Editing a nanobody against a protein-tyrosine-phosphatase

The target is a protein-tyrosine-phosphatase from Betaproteobacteria: MEKGKELKVCVVCTGNICRSPTGEAVLNKKAKQRGLQTLFSSSSAGTHAYHVGEMADTRSISAAENRGYDMTSIRAQKISETDFENFDIFLAMDFEHLKTLNKIKPASSSAEVLLFLEFSQKFSRQGVPDPYYGATDGFTTVLDMIEEGADTFLDQMYPARASM

The starting binder is a 118-residue nanobody: QVQLVESGGGLVQAGGSLRLSCAASGSTSSIFRMGWYRQAPGKERELVAAINLIIGYTYYADSVKGRFTISRDNAKNTVYLQMNSLKPEDTAVYYCAAKTRRGADTYWGQGTQVTVSS

The predicted pose of the binder on its target:
Amino acid sequence: MEKGKELKVCVVCTGNICRSPTGEAVLNKKAKQRGLQTLFSSSSAGTHAYHVGEMADTRSISAAENRGYDMTSIRAQKISETDFENFDIFLAMDFEHLKTLNKIKPASSSAEVLLFLEFSQKFSRQGVPDPYYGATDGFTTVLDMIEEGADTFLDQMYPARASM
Amino acid sequence: QVQLVESGGGLVQAGGSLRLSCAASGSTSSIFRMGWYRQAPGKERELVAAINLIIGYTYYADSVKGRFTISRDNAKNTVYLQMNSLKPEDTAVYYCAAKTRRGADTYWGQGTQVTVSS
């Protein structure tokens, strides 16, 4: 297999307490399950500082734990200019985050900005909706979308040997 | 909206080499991965080699590792497959493929025949 340096990915939403920490935890676990620990890592950040230093939202933590993902060590942080030097890909949870990342990315940065669901056919051209103000089942729906996005992203970046 | 044109196929003796080229044109800015598939008579098409244009990650099928090398030019619109130490089982039609963002749509070239004689 394969040549390549470690791919460093930053998952981005607004506050870094619901969607993006879930994306971080799911991506890291799915990458580990695929044997990609030395080739891939992800972190997460928010576009705003509202929750810097806080744990993820307990509803997101609970939904993730029910499926075997551990988010308890993740603390909210705000994206910084140096992140565009440190990460290779930013995964925007929705189109507002995509627009914001493209606006703030320095001209000197070679980092790519993609939607989290960029490669999903099931959720083609969709963002991951914000569950924060919704009912509890919104966190399960968001987790379903995040699992699909993580699987399709890793499949496209690290294709398995297979026939079509 | 992506067109792919392969070249470089042909007849070669076992142990020899060939270099395939694939030029992409049209709406190429959305391409994130390019690669080579092959299909031998009576077999399913298989992925041989791929290169991710965002991160430079390369993939090779086990059957070609160490013998084939995928590369691209600096313009990112052309990829090459250097095929060394060719074996008769490498005989197939080789297809260039490009995957684009937004649902990972796949575009295919017309194919180029590679025949390795013993």

The target site combines strand residues (L7, I89, E112, L114), helical Q156 and M157, and loops including E2, the region around E118 and the C-terminal tail, Y158 to M164. Numbering is sequential along each chain, not an antibody scheme. All structures and binding effects are computed, and none has been checked by experiment. Each variant edits the reference, the best binder so far.

What does G56S/Y57F do? In CDR2, G56 grazes target K3, while Y57 rests against target E2 and Y158.

Result: The calculation disfavors it and finds no reliable pose. Losing the tyrosine hydroxyl or the glycine's flexibility could be responsible.

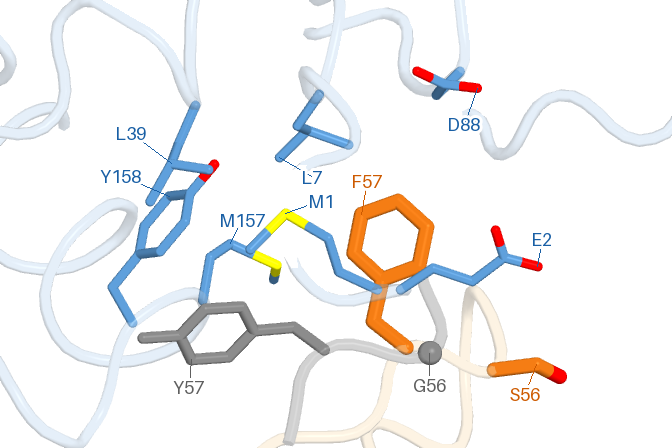
G56S/Y57F near target E2, M157 and Y158, with old side chains gray, new ones orange and target residues blue. Dashes in these pictures mark polar contacts in a single prediction; a bond that most other predictions lack is treated as absent in the text.

How does T100V/G103N fare? In CDR3, T100 has no steady contact, while the G103 backbone hydrogen-bonds to target E118 and Q121.

Result: Predicted affinity is about unchanged, and the reference stays. N103 keeps both bonds, which need no particular side chain, and adds packing against target Q121.

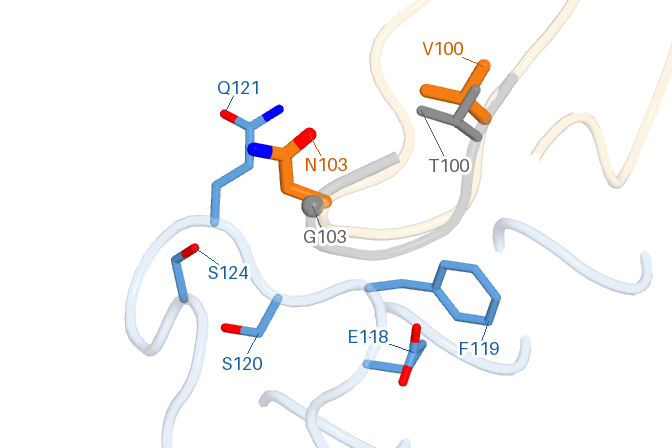
T100V/G103N with target E118, F119 and Q121.

What follows from G56N/A104L? G56 lies at the edge of target K3, and A104 in CDR3 touches target Q156.

Result: It scores above the reference and replaces it. N56 makes no steady contact, L104 still meets target Q156, and binder Y59 loses target A160. Leucine may fill the space better, though neither edit is tested alone.

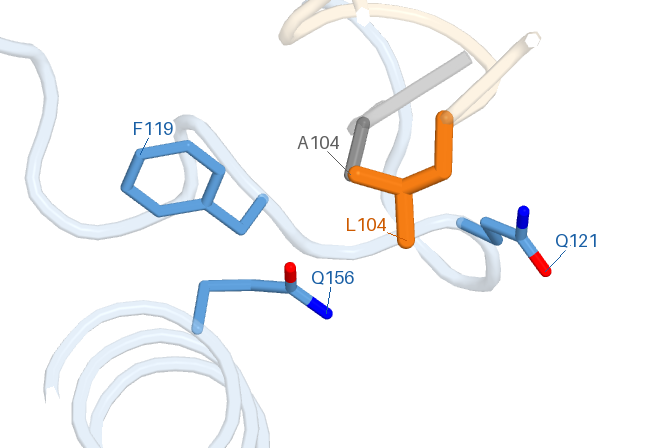
A104L beside target F119, Q121 and Q156.

What about M34Y/I55K? M34 in CDR1 has no lasting contact, while I55 in CDR2 lies against target L7 and M157.

Result: Predicted affinity is much lower, and the pose is uncertain. Lysine probably suits this hydrophobic patch poorly, although tyrosine could also disturb the nanobody's core.

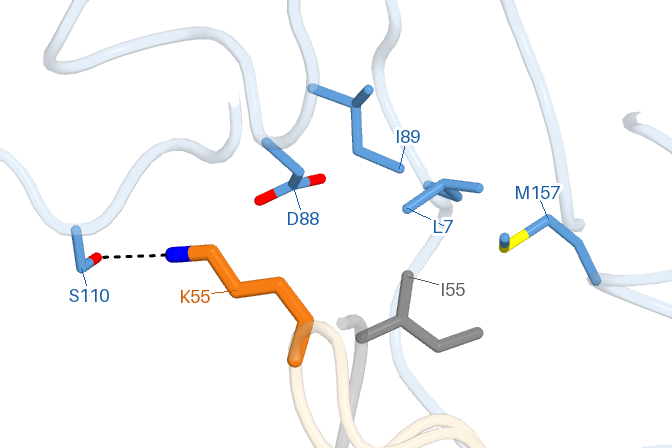
I55K near target L7, I89 and M157.

How does I54L/Y57R compare? In CDR2, I54 touches target I89, E112 and L114, and Y57 touches target Y158.

Result: It is expected to be a stronger binder and becomes the reference. L54 retains only target E112. R57 keeps target Y158 and hydrogen-bonds to the target's E2 backbone, while binder K99 gains a bond to the backbone of target M164. Arginine's reach and polar tip may help.

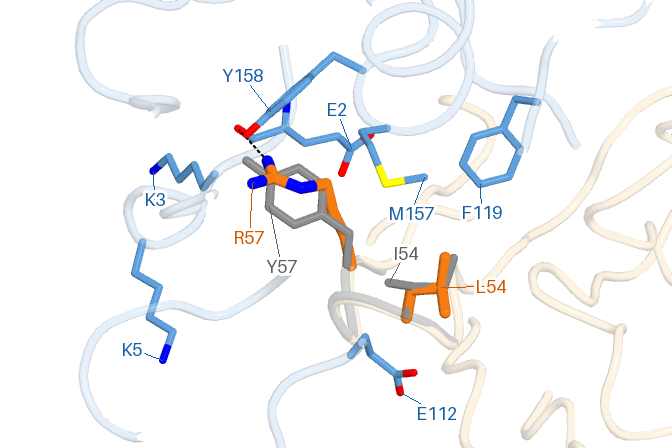
I54L/Y57R with target E2, E112 and Y158.

What happens with A98P/K99L? In CDR3, A98 brushes target M164, while K99 packs against it and bonds to its backbone.

Result: It scores far below the reference, with no dependable pose. Leucine cannot make lysine's side-chain bond, and proline may distort the loop's base.

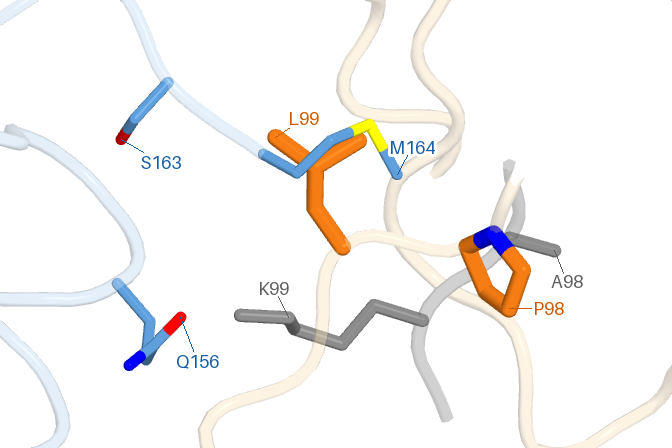
A98P/K99L laid onto the reference pose, near target Q156, S163 and M164.

What is the effect of A97W/L104V? In CDR3, A97 contacts target M164, and L104 contacts target Q121 and Q156.

Result: The calculation strongly disfavors it. V104 shifts to target F119, and W97 has no steady contact. Binder R33 and Y37 lose target M164, with R33 meeting target P159 instead, and binder L47 loses target A162. Tryptophan's bulk may displace the tail.

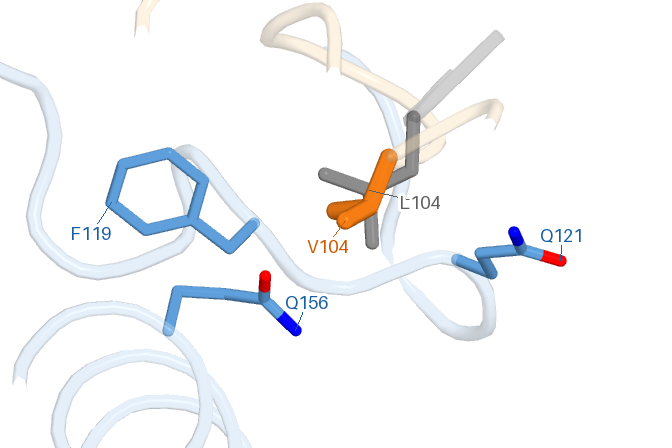
L104V beside target F119, Q121 and Q156.

Where does N52Y/R57V land? In CDR2, N52 skims target Q156 and M157, while R57 engages target E2 and Y158.

Result: A much weaker binder is expected, and its placement is unresolved. Valine lacks arginine's reach and hydrogen bonding, and tyrosine might crowd the interface.

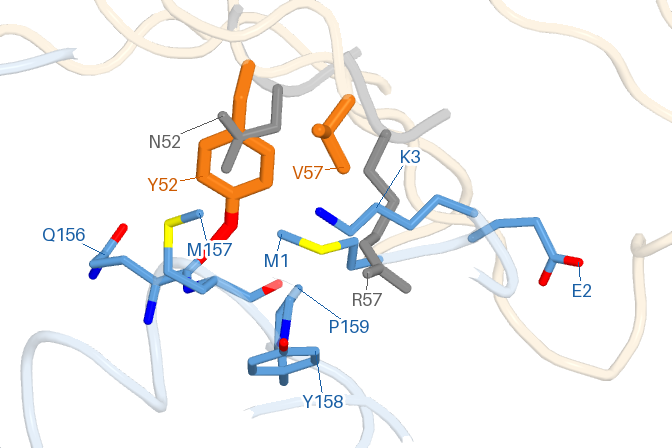
N52Y/R57V with target E2, Q156, M157 and Y158.

What does G35K/L104F change? G35 in CDR1 lightly touches target M164, and L104 sits against target Q121 and Q156.

Result: Predicted affinity falls sharply, and no convincing pose emerges. Both edits add bulk, so crowding at either position is plausible.

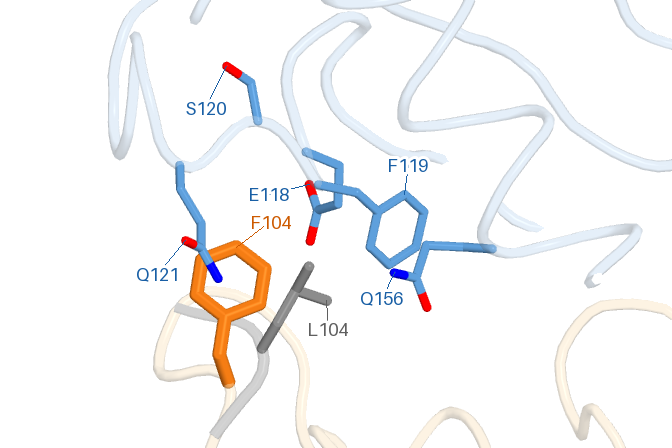
L104F near target F119, Q121 and Q156.

How does R33I/R101L score? R33 in CDR1 hydrogen-bonds to target Q156 and touches target M164. R101 in CDR3 lies across target L114, E118 and F119, forming a salt bridge with E118.

Result: It scores below the reference. I33 keeps target M164 and L101 keeps target E118 and F119, but the hydrogen bond and salt bridge disappear. Either loss could matter.

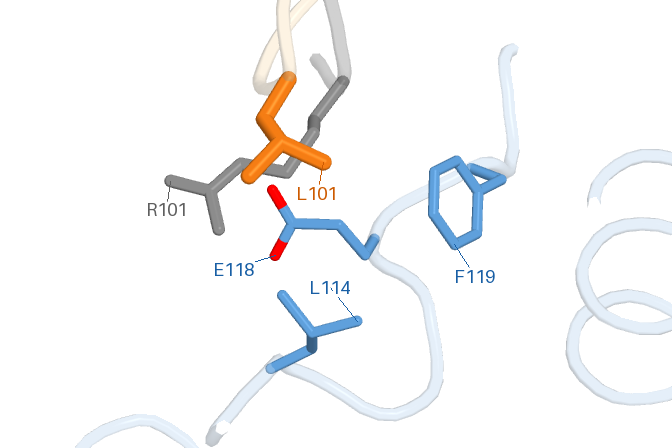
R101L with target L114, E118 and F119.

What comes of F32M/G103L? F32 in CDR1 nestles against target F119, Q156 and M157, while G103 now only grazes target Q121.

Result: The variant is strongly disfavored by the calculation and has no settled pose. Methionine may not replace the ring's packing, or leucine may fit poorly where asparagine was tolerated.

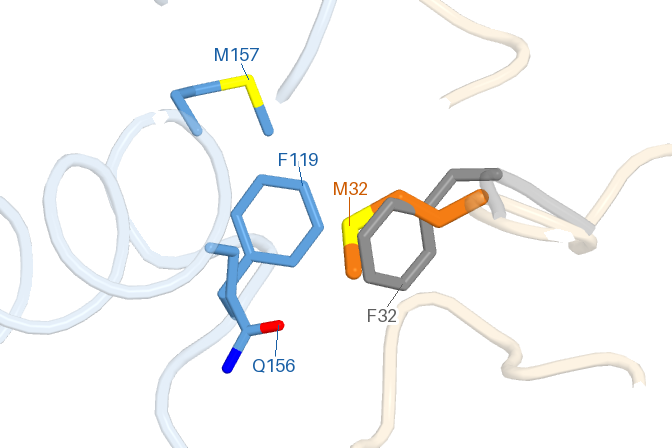
F32M laid onto the reference pose, beside target F119, Q156 and M157.

And Y59W/R102Y? Y59 in CDR2 bonds to the target's M157 backbone and touches its P159 and A162. R102 in CDR3 forms a salt bridge with target E118.

Result: It scores about level, so the reference stays. W59 keeps target A162, and Y102 merely brushes target E118 and R125. The lost polar contacts appear dispensable, unless the edits offset each other.

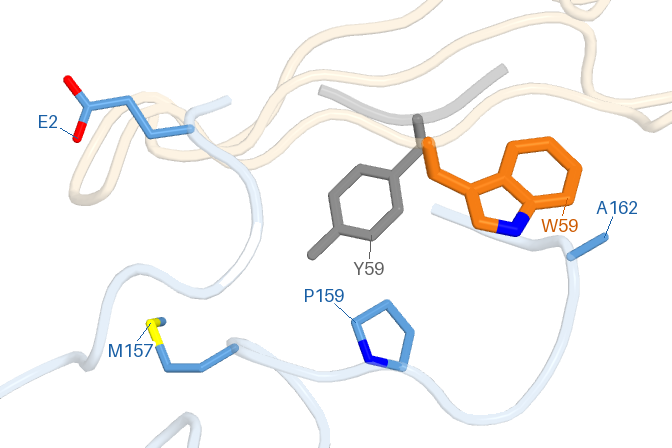
Y59W near target M157, P159 and A162.

How does G35L/R57H behave? G35 borders target M164, while R57 bonds to the target's E2 backbone and leans on its Y158.

Result: Predicted affinity is lower. L35 has no steady contact, and H57 only skims target M1, K3 and M157. Binder R33 and Y37 lose target M164, and binder L47 loses target A162. Leucine may obstruct the tail, and histidine may be too short.

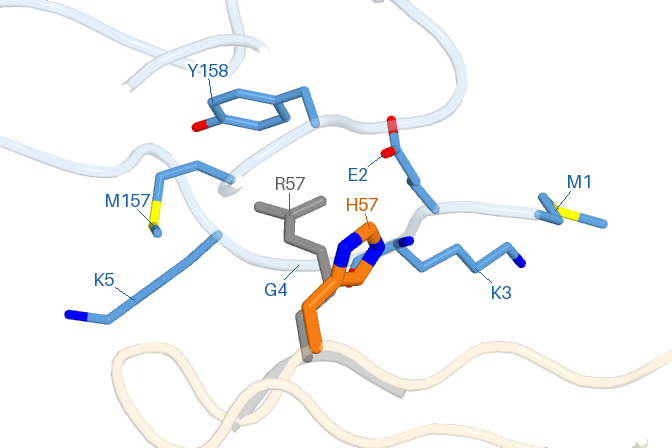
R57H with target E2, K3, M157 and Y158.

What does R33I/Y59K do? R33 bonds to target Q156 and touches target M164, while Y59 engages target M157, P159 and A162.

Result: Predicted affinity is much higher, and this becomes the reference. I33 packs against target M164, now joined by binder L47 and A50, and K59 hydrogen-bonds to the backbone of target A160 and S163. Binder K99 stops packing against target M164, and binder I55 trades target M157 for I89. A hydrophobic pocket and backbone bonds seem to secure the tail together. Since R33I also appears in a disfavored variant, its partner edit matters.

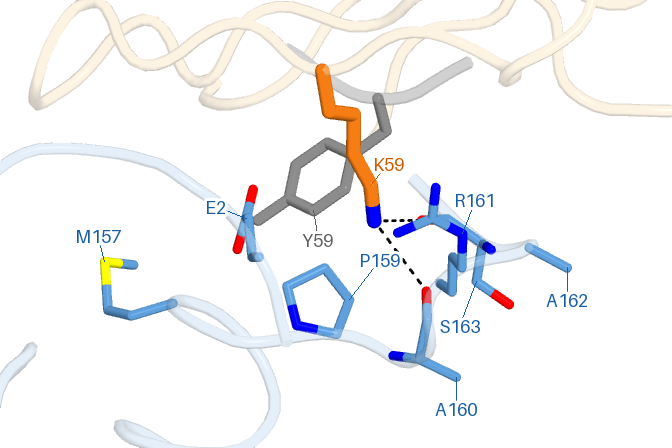
Y59K near target M157, A160, A162 and S163.

How does L54A/K59N fare? In CDR2, L54 touches target E112, and K59 bonds to target A160 and S163.

Result: It scores far below the reference and cannot be placed reliably. Both side chains are shorter and may no longer reach their partners.

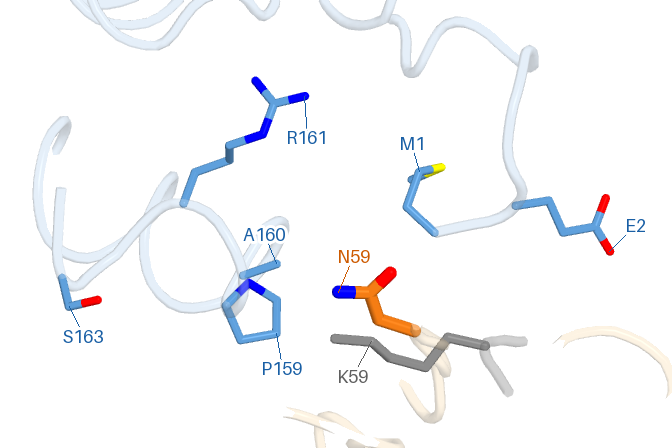
K59N beside target A160, R161 and S163.

What happens with I33L/R101G? I33 rests on target M164, while R101 packs against target E118 and F119 and pairs with the glutamate's charge.

Result: The expected binder is much weaker, with no trustworthy pose. Glycine removes both packing and charge, a likely cause given the R101L variant, though leucine's different shape may contribute.

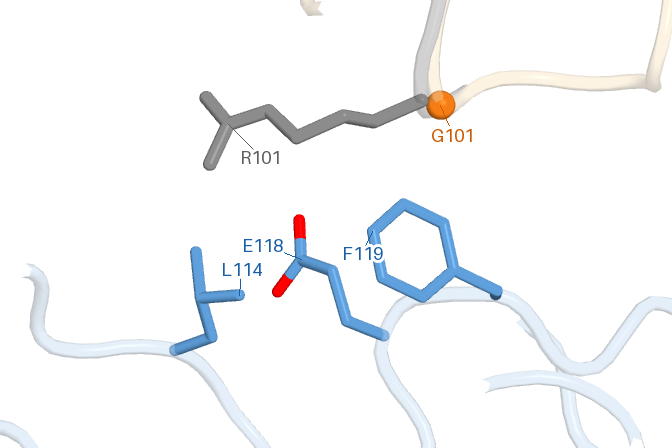
R101G laid onto the reference pose, with target L114, E118 and F119.

The best design carries R33I/I54L/G56N/Y57R/Y59K/A104L, with a confidently modeled interface and much higher predicted affinity than the start: QVQLVESGGGLVQAGGSLRLSCAASGSTSSIFIMGWYRQAPGKERELVAAINLLINRTKYADSVKGRFTISRDNAKNTVYLQMNSLKPEDTAVYYCAAKTRRGLDTYWGQGTQVTVSS

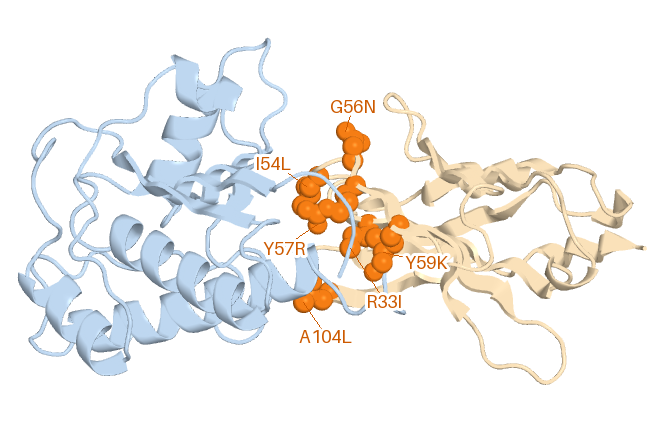
The final complex, with the target pale blue, the binder pale orange and side chains that differ from the start as orange spheres.

The predictions favor a binder that cradles the target's tail, although paired edits make each position's role an inference. Binder I33, Y37, L47, A50 and A97 give target M164 a largely hydrophobic pocket, with small residues preferred at binder positions 35 and 97. Long hydrogen-bond donors suit positions 57 and 59: in the final model, R57 bonds to target M157 and Y158, and K59 to target A160 and S163.

Elsewhere, the favored binder keeps aromatic F32 against target F119, Q156 and M157, hydrophobic I55 against target L7 and I89, and leucines at 54 and 104. Its K99 bonds to target Q156, and its R101 forms a salt bridge with target E118, while R102 appears more replaceable. The predictions argue against crowding the tail pocket, placing charge at binder position 55, shortening R57 or K59, and removing the charge of R101.